Q: The target is a bacterial glyoxalase-like domain-containing protein, possibly just one domain of it, and the binder is a nanobody.

Target sequence: MKLNLLVIRTQEPELLKAQHELLGMNFEYHKHEKGPYHYACETNGFVFEIYPLTKSMTVADASLRLGFDVRNLPQTIEILKETNWKILSDIQKTPWGQTAVIQDLDGRKVELKDKIL

Starting nanobody: EVQLVESGGGVVQPGGSLRLSCAASGSISSKSVMAWYRQAPGKQRELVALITQKGGTLSADSVKGRFTISRVNAKDTVYLQMNSLRPEDTALYYCYMILFSKSSFSIYWGQGTLVTVSS

Modelled complex:
Amino acid sequence: MKLNLLVIRTQEPELLKAQHELLGMNFEYHKHEKGPYHYACETNGFVFEIYPLTKSMTVADASLRLGFDVRNLPQTIEILKETNWKILSDIQKTPWGQTAVIQDLDGRKVELKDKIL
Amino acid sequence: EVQLVESGGGVVQPGGSLRLSCAASGSISSKSVMAWYRQAPGKQRELVALITQKGGTLSADSVKGRFTISRVNAKDTVYLQMNSLRPEDTALYYCYMILFSKSSFSIYWGQGTLVTVSS
């Protein structure tokens, strides 16, 4: 069993997509059958999707915490400081490597981990 | 509001070079991230390269080493120097800007300039 899909929902799909494009993600705009149009980014069989809120939702769920590996964490953080990403924790050494924590427009925390390839 | 006007597209042979320009017109009083996107026939629009107000850059892996983004803030202009062009670089190229304010941001798109790479 492996995780192959993650869907997050937002009142601002275009703006949240733009935030993730600043991380280097590429999105397709499409829909499945009778579902709403949404943005999808696929890498190695894993699909990350940005959907609009459902009719019953009044706010986005900010409780989800995401994690991404990035090739050059120092460069990435310096770029993100000039954007609408909030830097909650600048680069820190941990037993698991160098990490930083950023926050999206909905308040979700995103952990970035330096990954040398 | 803000309008983005691209120029410099055209037809070029494989291995050739082009320089795209995009000038922002209108009122700009906030910091910005500027970028180039492209859309090839039958494909979705994709980010090619971006540049921050202070000159930090990020490029798609498919163009690294061949394309260079730059900006001249005094002219509100961004450039894309495209070298070693390949047929797969054929696309409509769009200028893009995120303009940041105190509590918000706005996104602007240009109309696009066509680049055709063919023999």

Where do they meet?

A: Mostly on the target's helical stretches E14 to L23 and Q75 to E82, and the neighbouring loops. The site mixes hydrophobic L15, L22 and I79 with acidic E21, E78 and E82. The nanobody approaches with its three CDR loops and some framework, numbered here sequentially rather than by an antibody scheme. All structures and binding effects are computed, not measured.

Q: The first step is F105Y, in CDR3. What happens?

A: The predicted effect is neutral, so the starting design remains the baseline, the best design so far. Tyrosine rests against target L15 and N84 as phenylalanine does, and adds a hydrogen bond to N84 that brings no evident benefit.

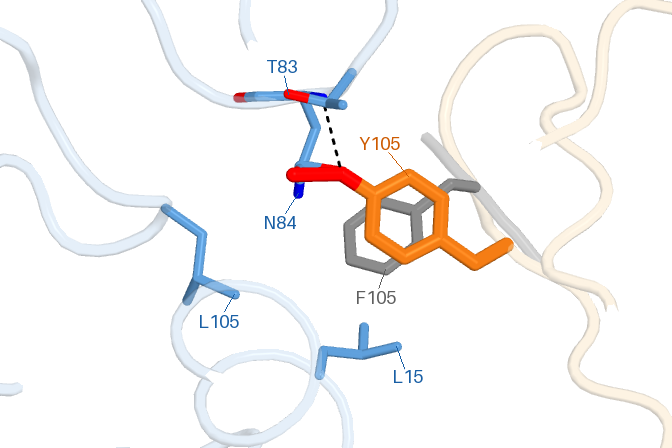
F105Y beside target L15, T83 and N84, with the old side chain gray, the new one orange and target residues blue. Throughout, dashed lines are the polar contacts of just the one model drawn; the text follows the consensus of the predictions, so the two can differ.

Q: What about V33S+L58V, in CDR1 and CDR2?

A: Predicted affinity falls, and the pair is dropped. In the baseline, V33 grazes target L22, E82 and T83, while L58 grazes target L22, G24 and I79. Both edits remove hydrophobic surface, which may matter, but the variant has no reliable pose to inspect.

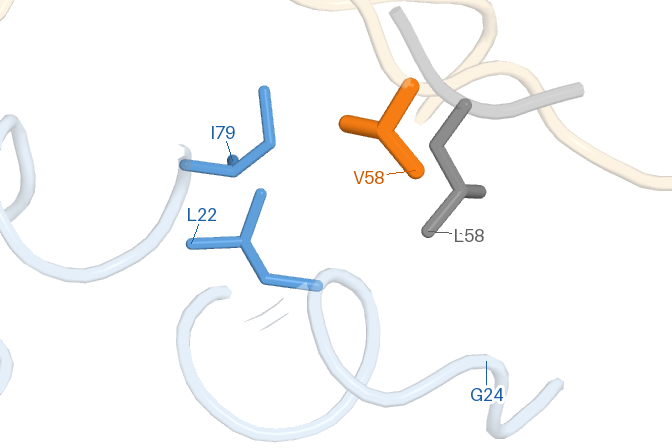
L58V with target L22, G24 and I79.

Q: And G56A+F105K, in CDR2 and CDR3?

A: This pair is predicted to impair binding and is not kept. Alanine adds a methyl where glycine skims target I79 and E82, and lysine replaces the ring lying on target L15 and N84. A charge beside that leucine could be unfavorable, but the pose is uncertain and neither edit is isolated.

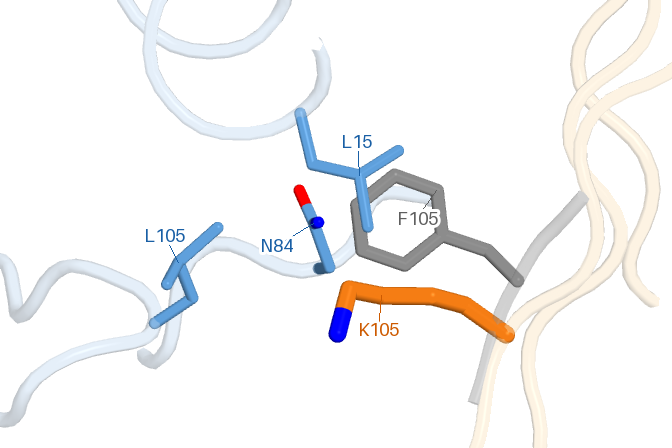
F105K with target L15, N84 and L105.

Q: What does L58E do?

A: Predicted affinity falls steeply, so leucine stays. The variant cannot be placed with confidence. Plausibly, a carboxylate is costly to shield from water near target L22 and I79, and is repelled by the site's acidic residues.

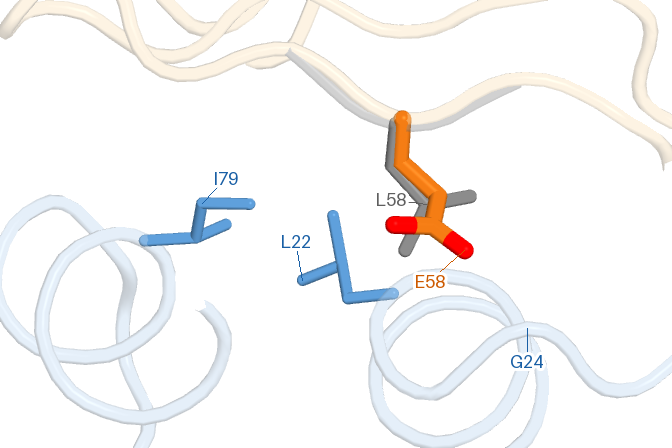
L58E laid onto the earlier design's pose, near target L22, G24 and I79.

Q: How does I98R, in CDR3, fare?

A: The predicted effect is strongly negative, and the baseline holds. Isoleucine makes a hydrophobic contact with target L22. Arginine is longer and charged, so it probably fits poorly there, though no dependable pose shows how.

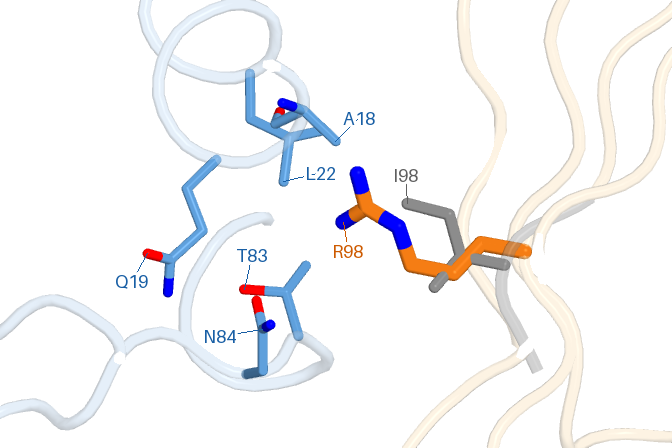
I98R with target A18, Q19, L22, T83 and N84.

Q: What comes of F105M?

A: It is predicted to improve binding greatly, and becomes the baseline. Methionine keeps the contact with target L15 and gives up the one with N84, which alone does not explain the gain. A flexible hydrophobic chain may settle against the helix more comfortably than a rigid ring.

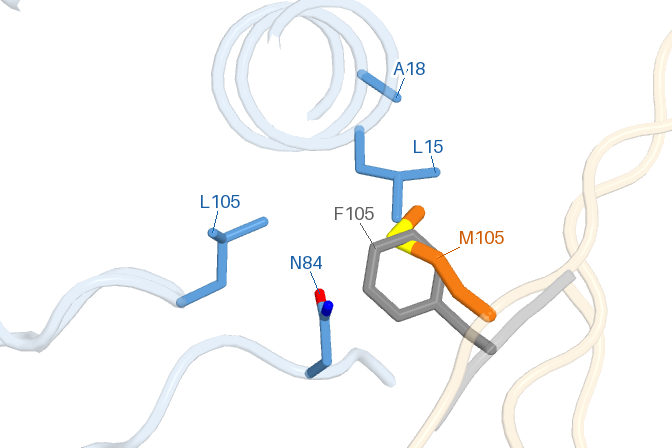
F105M with target L15, A18 and N84.

Q: And T52R, in CDR2?

A: Predicted affinity falls sharply, and threonine is retained. It nestles against target I79 and E82 and hydrogen-bonds to E82. Arginine might seem a natural partner for that glutamate, yet it yields no trustworthy pose, suggesting that there is too little room for it.

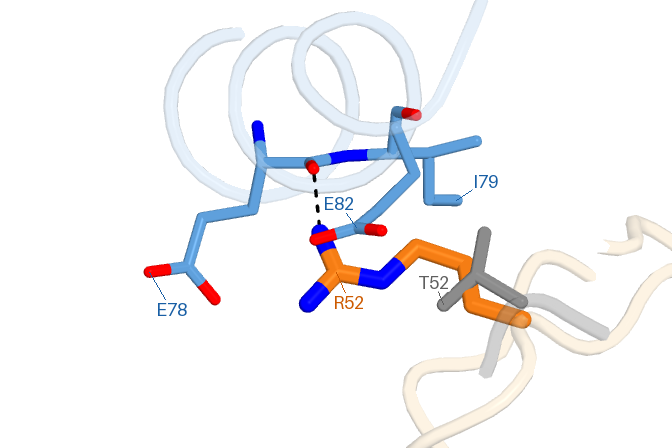
T52R with target E78, I79 and E82.

Q: What about G56V, in the same loop?

A: The predicted effect is positive, and the edit is carried forward. Glycine hardly reaches target I79, whereas valine presses on both E78 and I79. Covering more of this helix apparently outweighs the loss of binder L50's contact with target L22.

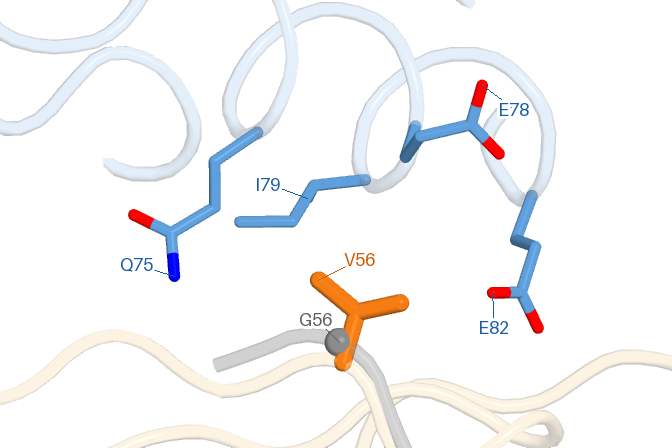
G56V with target Q75, E78, I79 and E82.

Q: How does K54S, also in CDR2, turn out?

A: It is predicted to impair binding, so lysine stays. The backbone hydrogen bond to target E82 survives, and serine trades lysine's packing on E82 for another hydrogen bond. A long, positive side chain seems to be worth more here than that extra bond.

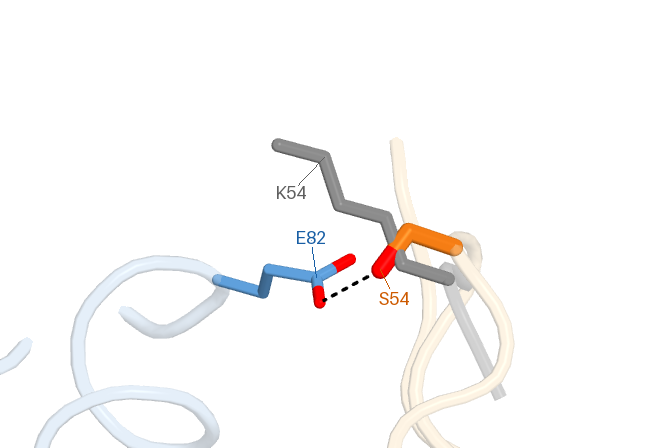
K54S with target E82.

Q: What happens with M105N?

A: Predicted affinity falls, and methionine remains. Asparagine still touches target L15, but binder I98 loses its contact with target L22. A short polar amide is probably a poorer partner for this hydrophobic patch.

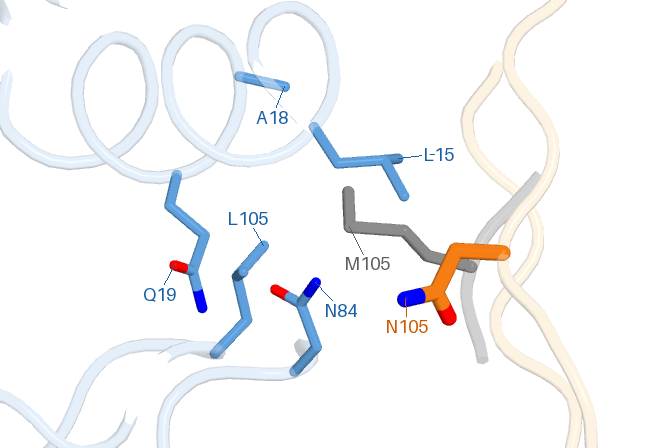
M105N with target L15, A18, Q19 and N84.

Q: And K54R+L58R, both in CDR2?

A: Predicted affinity rises, making this the new baseline. R54 repeats lysine's packing and backbone hydrogen bond with target E82. Where leucine only brushes the surface, R58 lies along target Q75 and I79 and hydrogen-bonds to the backbone of target E21 and L22. Carbonyls near a helix end are often good partners for arginine. The new contacts point to position 58, but the step does not separate the two edits.

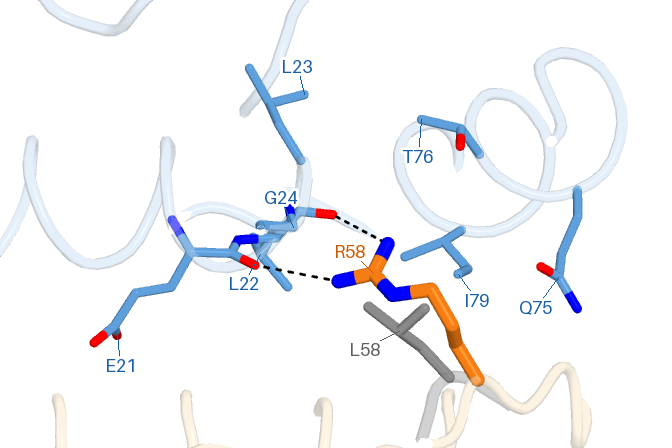
L58R with target E21, L22, Q75 and I79.

Q: What does K31E, in CDR1, do?

A: Predicted affinity holds about level, and the baseline stays. Lysine by now makes only glancing contact with target K81. Glutamate puts a like charge near target E82 with no clear penalty, perhaps because water screens it at the edge of the interface.

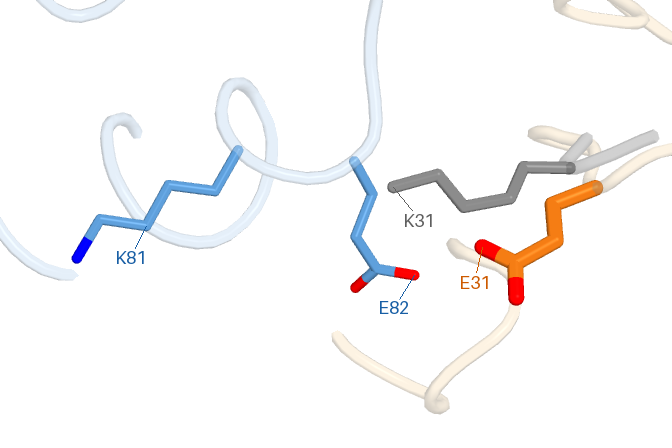
K31E with target K81 and E82.

Q: How about Q53R, in CDR2?

A: The predicted effect is neutral, and the edit is not adopted. Either residue bonds to target E82 through its own backbone, which may be why the side chain matters little. Binder K31 and V33 gain contacts with target E82 and L22 respectively, to no apparent advantage.

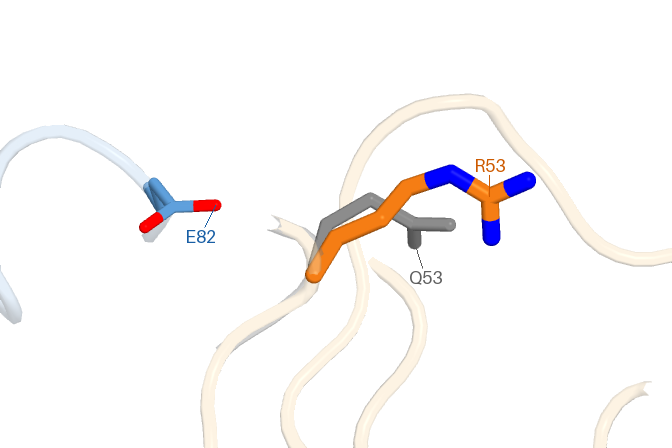
Q53R with target E82.

Q: What follows from R58K+I107M, in CDR2 and CDR3?

A: Together they are predicted to impair binding, and are discarded. Lysine still meets target I79, but lacks arginine's contact with Q75 and its bonds to the target backbone. Binder Y37 also loses its hold on target E21. M107 covers target E14 and L15 as isoleucine does, so suspicion falls on the missing arginine, without proof.

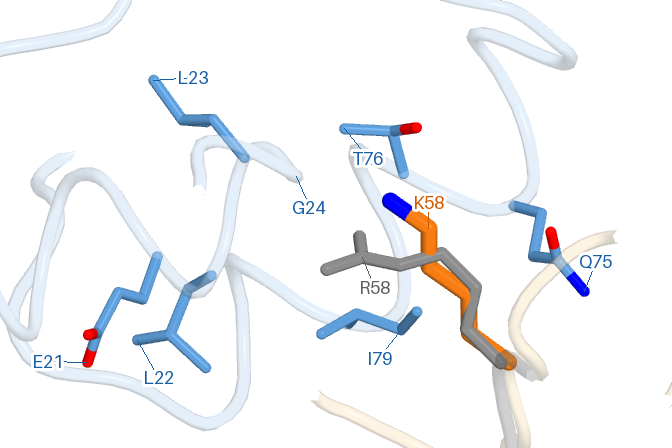
R58K with target E21, L22, Q75 and I79.

Q: And R58L+I98L?

A: The predicted effect is negative, leaving the baseline as it is. L58 touches target I79 but cannot make arginine's hydrogen bonds, while L98 preserves the contact with target L22. The lost bonds are a likely cause, though the altered shape at 98 could contribute.

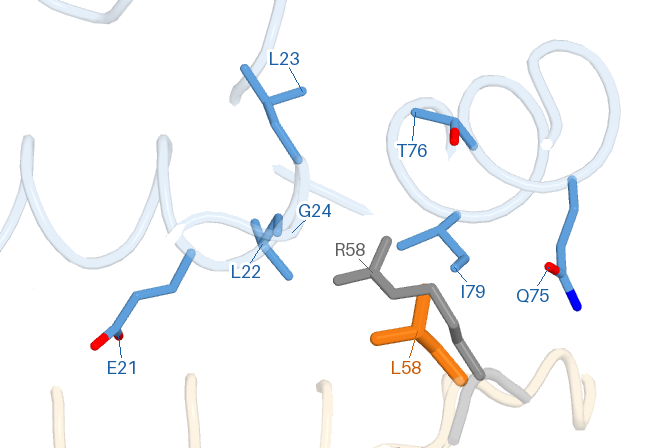
R58L with target E21, L22, Q75 and I79.

Q: What about V33K+I98F?

A: Predicted affinity falls a long way, and neither edit is kept. In the baseline, binder V33 and I98 both sit by target L22, the former only loosely. A charge and a bulky ring might crowd that spot, but without a credible pose the cause stays open.

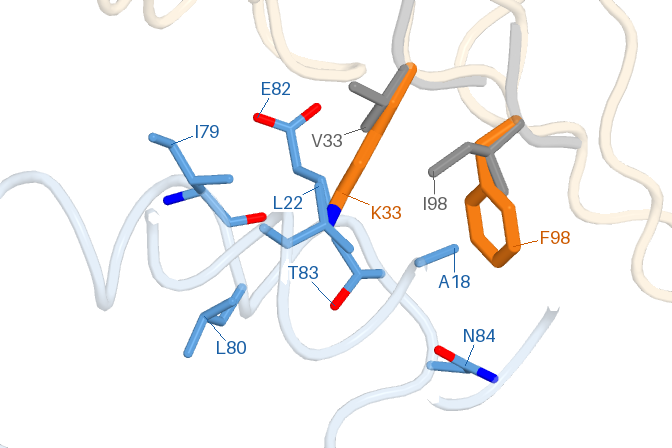
V33K+I98F laid onto the earlier design's pose, near target A18, L22, E82 and T83.

Q: How does L50F+Y96N, in CDR2 and CDR3, fare?

A: It is predicted to leave binding about the same, so the baseline stands. F50 reaches target L22 as well as I79, while N96 gives up tyrosine's faint contact with target A18 and E21. Binder K31 gains contacts with target E82 and T83. However, binder T57 loses its hydrogen bond to target Q75, and R58 loses its bond to target E21 and its packing on I79. The gains and losses may cancel.

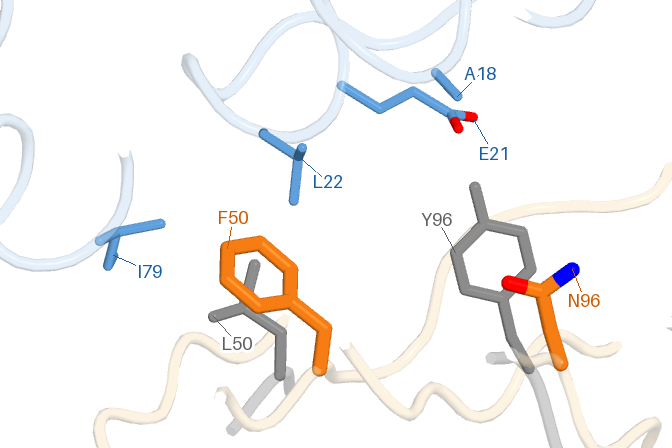
L50F+Y96N with target A18, E21, L22 and I79.

Q: Which design comes out best overall?

A: The one carrying K54R+G56V+L58R+F105M. Its predicted binding is far better than the start's, and its interface is modelled with confidence.

Final nanobody: EVQLVESGGGVVQPGGSLRLSCAASGSISSKSVMAWYRQAPGKQRELVALITQRGVTRSADSVKGRFTISRVNAKDTVYLQMNSLRPEDTALYYCYMILFSKSSMSIYWGQGTLVTVSS

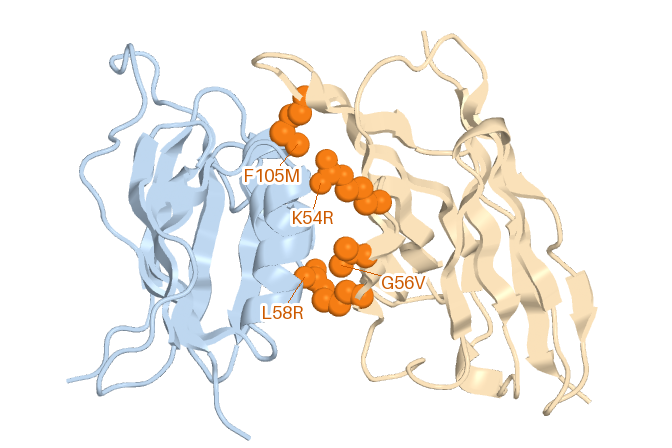
The whole final complex, with the target pale blue, the binder pale orange and side chains that differ from the start as orange spheres.

Q: So what does this target want from a binder?

A: In CDR3, the predictions favor moderately sized hydrophobic side chains: I98 on target L22, M105 on target L15, A18 and Q19, and I107 on target E14 and L15. In CDR2, they favor compact T52 against target I79 and E82, a long positive residue at 54, valine at 56, and arginine at 58 reaching the target backbone. The backbones of binder 53 and 54 also hold target E82.

Binder Y37, Q44, D61 and F100 meet target E21, E28, R71 and T83/N84 respectively, though no step probes them.

The predictions disfavor arginine at 52 or 98, glutamate at 58, serine at 54 and asparagine at 105. Positive charge appears to suit this acidic site only where it has room, and an added hydrogen bond is no guarantee of higher predicted affinity.